Scientist: An arginine on one of the target's strands stands out, ringed by acidic side chains from the binder. The target is a DUF669 domain-containing protein from a marine sediment metagenome, and the binder is a 69-residue minibinder with two helices.

The target sequence is: MAKKAAEPAVDFSEGDSLMVDLNDVEDVTFEALPRAIYPCVIAECEFNYSQASSNPMWTLVLEVSDGEYTGRKLYSHLVFAGKGLPITKRQLARIAPELFEGPFDPEDENVIASMLGKNIRAKVTQRKYEGEWTNNVRDLFPAGEEAGFGV

The starting binder is: DEEDEEIERVLDEMDEAQSRANRLLIRMLRRAGTLSGEAIREARRRSSDVYLERYEEFMKEMDEEEEAQ

Modelled complex:
Amino acid sequence: MAKKAAEPAVDFSEGDSLMVDLNDVEDVTFEALPRAIYPCVIAECEFNYSQASSNPMWTLVLEVSDGEYTGRKLYSHLVFAGKGLPITKRQLARIAPELFEGPFDPEDENVIASMLGKNIRAKVTQRKYEGEWTNNVRDLFPAGEEAGFGV
Amino acid sequence: DEEDEEIERVLDEMDEAQSRANRLLIRMLRRAGTLSGEAIREARRRSSDVYLERYEEFMKEMDEEEEAQ
């Protein structure tokens, strides 16, 4: 624990600001993004594991990083068990091939941290569920740095 | 390719799980007003639980279908 400098700085709630910080508001009122492949950065990677399921999973928070929808948040789920595991393997081989150099624990904080800040591309779809249009992330592709800015 | 067809079928079923999760997430964020990072993280955690619940229903449905064969 960095007593003096570090954790109080995370107090970017700014000492319980006397006003609402609109920068923390998710885009819950925006209409669904058009179907497309979007450049994104992995803003967060959380390990999830329900006691009932025993299915390890990552939830990736993706943030669109270029274009008119910059800043929009998208969510992708990578399960590490069952019939979803081959899909997770295919997607991680594209965006994080270094994970295939040896076995890893998806709960490992160092592995999780290695995912943060990665630039990738997300295939985004629209799906109507119970009367509302939302975005799904159907697939993940490596950053288009070789092509993403010149596409 | 037979592997690609199976992956697409699984992706279709996981789309249902994702839609449930996303709908809950949107509703929770609207309700909370998104005033704190902790509230956002809790909403995502619950949304991820909903995803896993549907995913597990899918796995169980596949097992029951195979037993009925």

Colleague: That arginine is the target's R138. The binder's first helix runs past it and along target R127, Y129 and N136, while the second covers target M57 and reaches K83. All the complexes here are computed models, so every binding outcome is a prediction, not a measurement.

Scientist: Call the best design so far the parent, and compare each variant with it. What does M59W do in the binder's second helix?

Colleague: It makes the binder less likely to bind, by the model. Methionine and tryptophan both lie against target K83, so the larger ring finds no new partner. Binder R30 also loses a hydrogen bond to the backbone of target V28, but the contacts offer no clear cause.

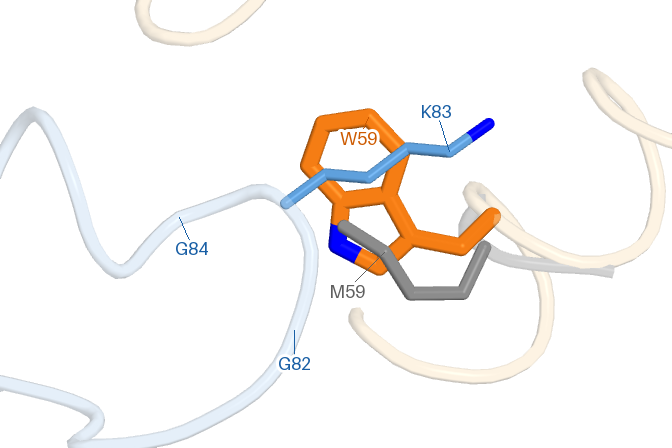
M59W beside target G82, K83 and G84, with the old side chain in gray, the new one in orange and target residues in blue. The close-ups each come from a single predicted structure, whose polar contacts are dashed; the text goes by what most predictions agree on, which may be fewer bonds.

Scientist: And L52A, in the same helix?

Colleague: That variant is far less likely to bind, the model says. Leucine rests on target S50 and M57, which alanine hardly reaches. The position probably needs enough side chain to cover the methionine's nonpolar surface.

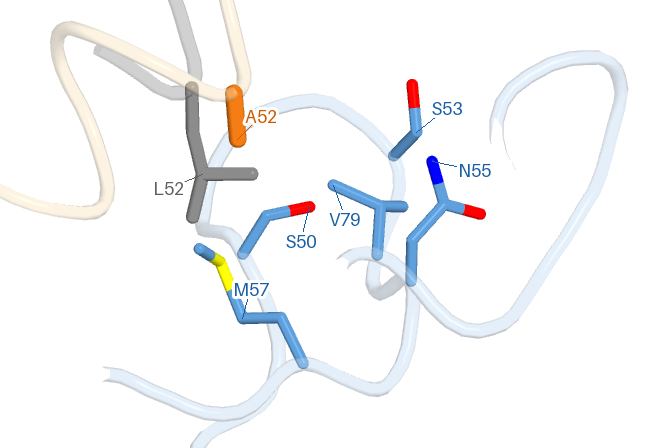
L52A with target S50, S53, N55, M57 and V79.

Scientist: What about R44W, also in the second helix?

Colleague: The predicted chance of binding is about the same. Arginine forms salt bridges with target E44 and E46. Tryptophan lies against those residues instead, keeps the contact with target V61 and trades Y75 for T59. Its broad surface may make up for the lost charge pairing. The starting design remains the parent.

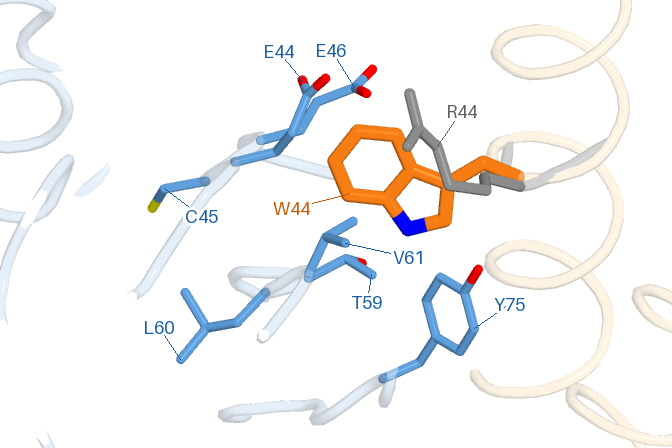
R44W near target E44, E46, T59, V61 and Y75, with the old binder laid onto the new pose.

Scientist: How does L52K fare?

Colleague: By the model, it is about as likely to bind as the parent, and it is not kept. Lysine touches target N48 in place of S50 and still covers M57. Its long hydrocarbon stem can plausibly stand in for leucine, as alanine's methyl group cannot.

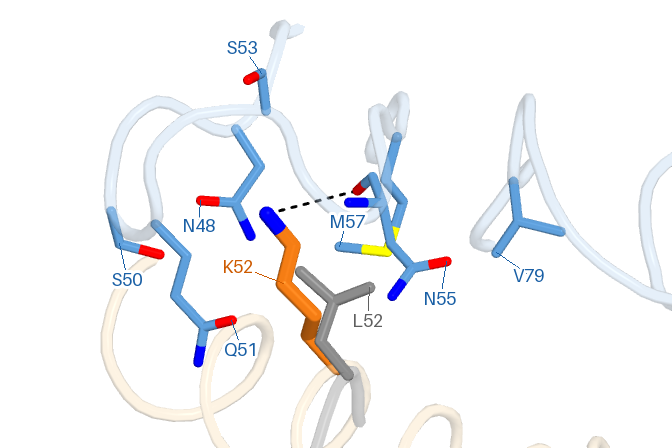
L52K with target N48, S50 and M57.

Scientist: In the first helix, what happens with E8D?

Colleague: Binding becomes less likely in the model. Glutamate forms a salt bridge with target R138, whereas aspartate, one carbon shorter, only grazes it. Binder D15 also loses its bridge to R138, and binder E16 its bridge to target R127. The charge is unchanged, so reach seems to matter in this parent.

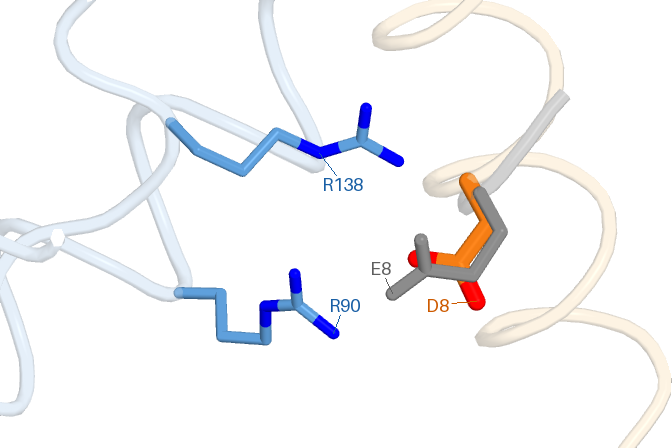
E8D with target R90 and R138.

Scientist: Suppose V10N and M14V in the first helix come together with E56W in the second.

Colleague: The model rates that far less likely to bind and cannot place the binder reliably. In the parent, binder V10 sits against target K83 and I87, M14 skims the nearby surface, and E56 hydrogen-bonds to target S53 and N55. Tryptophan could not reproduce a carboxylate's bonding, but without a trustworthy structure no single mutation can be blamed.

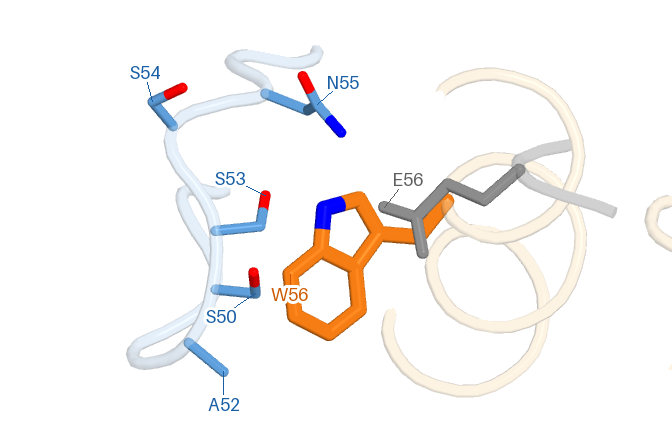
E56W near target S50, S53 and N55.

Scientist: What does L35H do, in the loop between the helices?

Colleague: It makes binding more likely, by the model, and this variant becomes the parent. Leucine has no lasting contact with the target, while histidine settles against target V25. Binder M59 also picks up target G82. The ring may help by extending the interface to the loop, though that is a modest contact to explain the gain.

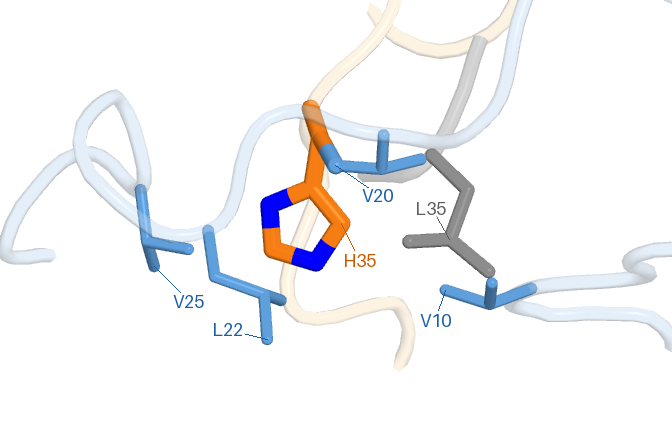
L35H with target V10, V20, L22 and V25.

Scientist: On that parent, what about D15E, R20M and R44S?

Colleague: Together they leave the binder far less likely to bind, according to the model. The pose shifts. The longer E15 keeps the salt bridge to target R138 and reaches T125, but loses a backbone hydrogen bond with target R127. M20 still touches target Y129, without arginine's hydrogen bond. S44 gives up target E44, V61 and Y75 and touches only T59. Unlike tryptophan, serine offers little surface in exchange, though its share of the loss is unknown.

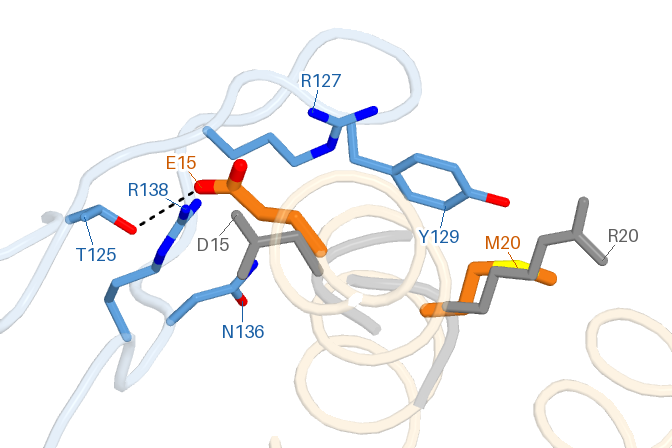
D15E and R20M with target T125, R127, Y129, N136 and R138.

Scientist: And V10T, L11E and R23V, all in the first helix?

Colleague: This variant is more likely to bind, the model predicts, so all three mutations join L35H in the parent. Threonine, shaped much like valine, keeps the contacts with target K83 and I87. E11 still lies against I87 and adds salt bridges to target R90 and R138, while binder E8 lets go of R138. V23 stays on target Y129 and touches E132 without arginine's salt bridge. Binder D15 also gains a bridge to target R127. An acid between two arginines makes chemical sense, but the credit belongs to the set.

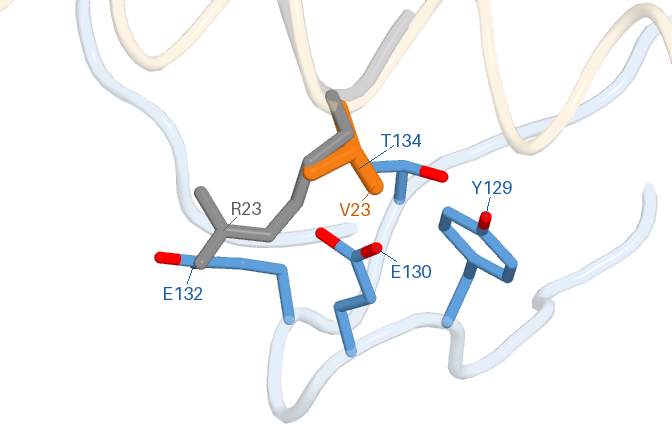
R23V with target Y129, E130, E132 and T134.

Scientist: What comes of N22D and R30I in the first helix, with E56S in the second?

Colleague: The modelled likelihood of binding falls sharply. Binder N22 hydrogen-bonds to target N136 and the backbone of N135. Aspartate, which lacks the amide's hydrogen donor, holds neither. I30 loses arginine's salt bridge to target E132, and the short S56 keeps target N55 but loses S50 and S53. Any of these polar losses could contribute.

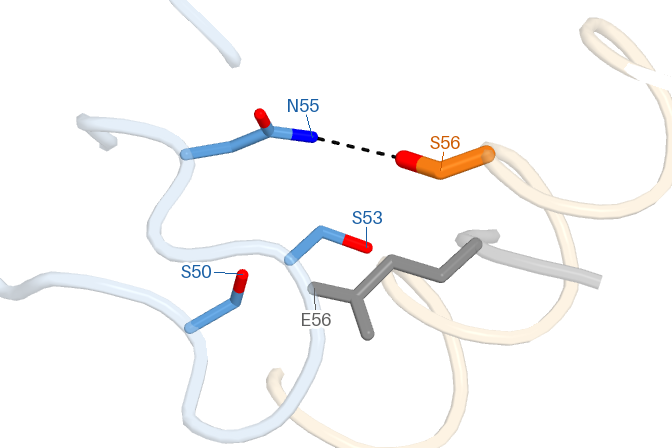
E56S with target S50, S53 and N55.

Scientist: How about L25K and R30L in the first helix, with L52V?

Colleague: That combination is less likely to bind, by the model. K25 touches target Y75, as leucine does. L30 exchanges the salt bridge to target E132 for contact with V28, and V52 keeps target S50 and M57 but no longer reaches Y49. A shorter residue at binder position 52 and the lost charge at 30 both echo earlier setbacks, but neither is isolated here.

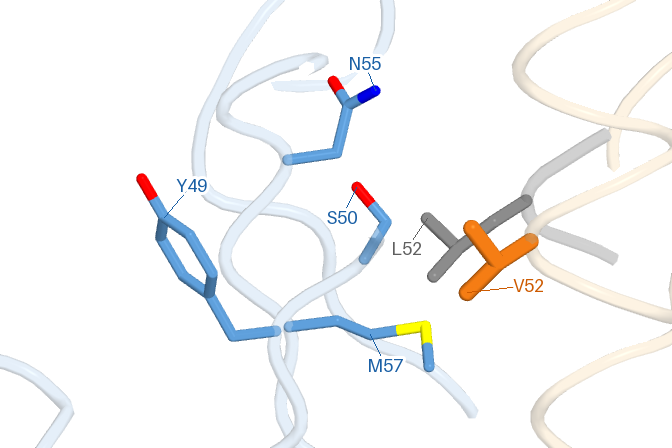
L52V with target Y49, S50, N55 and M57.

Scientist: What do I7E, I26R and A32S do in the first helix?

Colleague: They leave the predicted chance of binding essentially unchanged, so the parent stays. Binder I7 only brushes the target, whereas E7 meets target I87 and pairs with R90. R26 gives up isoleucine's contacts with target F30 and T134 for a salt bridge to E132 and a hydrogen bond to the V28 backbone. Neither residue at binder position 32 engages the target. The new polar contacts may simply offset the lost nonpolar ones.

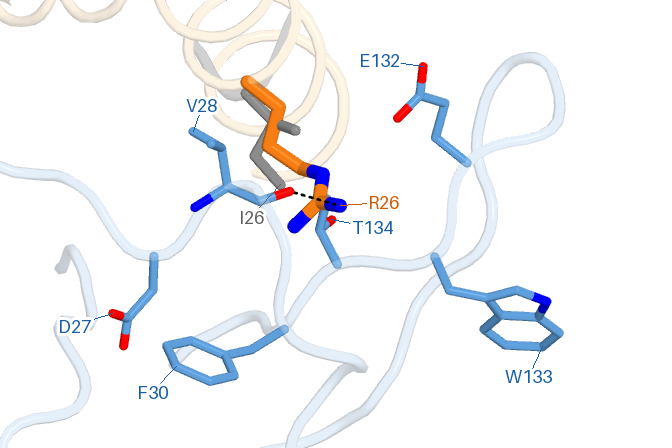
I26R with target V28, F30, E132 and T134.

Scientist: And I7E and I26R with F58G, in the second helix?

Colleague: Again the model finds it about as likely to bind as the parent. E7 and R26 form the same salt bridges, and R26 bonds to the backbone of target F30 as well as V28. Binder F58 only grazes target K83, so glycine removes little from the interface. Elsewhere, binder D63 gains a bridge to K83 while binder E11 loses its bridge to target R138. None of this is carried forward.

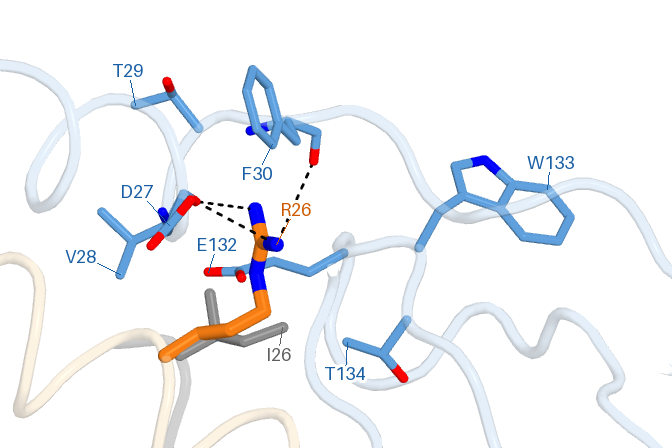
I26R with target V28, T29, F30, E132 and T134.

Scientist: What about E6K, D12N and E16D, along the first helix?

Colleague: Binding is neither more nor less likely to any clear degree, by the model, and the parent stands. K6 loses glutamate's salt bridge to target K83, as expected for like charges. N12 holds target R138 by a hydrogen bond instead of a salt bridge. D16 pairs with target R127, where E16 merely skims Y129. The gain may balance the losses.

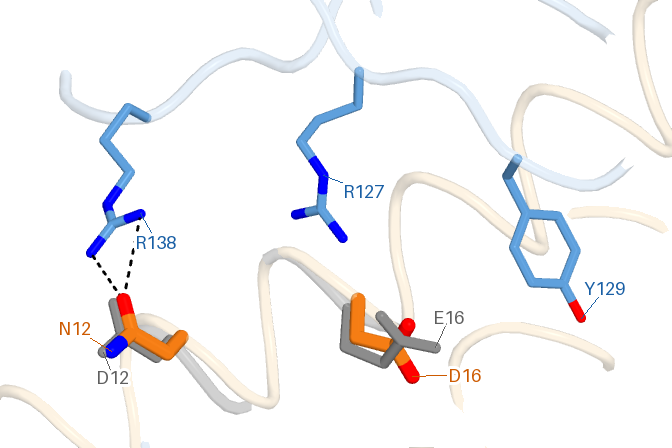
E16D and D12N with target R127, Y129 and R138.

Scientist: How do E11A, I26M and F58G fare together?

Colleague: The model sees little difference in the likelihood of binding, so they are not kept. A11 loses the salt bridges to target R90 and R138. M26 keeps target T134 and exchanges F30 for E132. G58 has no steady partner, and binder D63 again pairs with target K83. So the bridges from binder E11 appear dispensable, at least alongside these mutations.

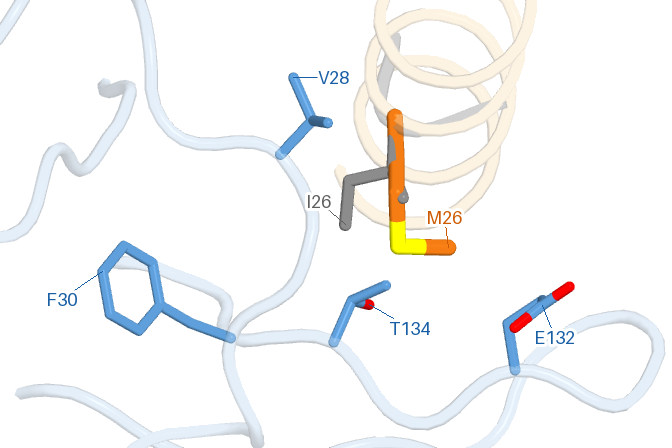
I26M with target V28, F30, E132 and T134.

Scientist: And E11Q, S19G and A21K, in the first helix?

Colleague: That variant is far less likely to bind in the model, which finds no dependable placement for it. In the parent, binder E11 pairs with target R90 and R138, S19 touches target Y129 and hydrogen-bonds to N136, and A21 lies just within reach of target H77. Since alanine is tolerated at position 11, lost charge alone is an unlikely explanation. Glycine removes a hydroxyl and may loosen the helix, and lysine may crowd the interface, but both ideas are conjecture.

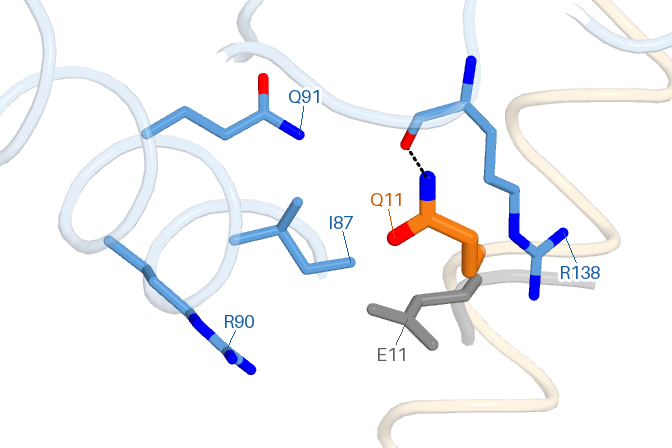
E11Q with target I87, R90, Q91 and R138.

Scientist: Which design comes out best overall?

Colleague: The one carrying V10T, L11E, R23V and L35H. By the model it is far more likely to bind than the start, and its interface is predicted with confidence. In that complex, the loop touches target V25 through binder T34 rather than H35.

Its sequence is: DEEDEEIERTEDEMDEAQSRANVLLIRMLRRAGTHSGEAIREARRRSSDVYLERYEEFMKEMDEEEEAQ

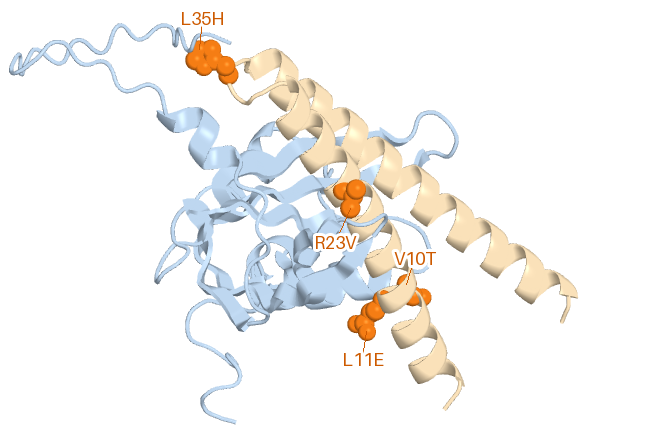
The whole final complex, with the target in pale blue, the binder in pale orange and side chains that differ from the start as orange spheres.

Scientist: So what does this target want from a binder?

Colleague: The predictions favor acidic side chains on the first helix that reach target R90, R127 and R138, as binder E11, D12 and D15 do, though not every bridge is needed. Binder Q18, S19 and N22 supply neutral hydrogen-bonding groups for the target strand from N135 to V137, and R27 and R30 supply positive charge for target E132. Histidine is favored in the loop at binder position 35.

On the second helix, the predictions favor leucine or a long side chain like lysine at position 52 to cover target M57, and methionine over tryptophan at 59. Binder Y51 and Y55 provide aromatic surface, though neither is varied here, and E56 bonds to target S50, S53 and N55. Binder position 44 accepts arginine or tryptophan, and 26 accepts isoleucine, methionine or arginine.

Avoid alanine at binder position 52 and shortening an acid that needs its length to reach an arginine. Be wary, too, of replacing binder D15, S19, N22, R30 or E56, although the evidence there comes only from combined mutations.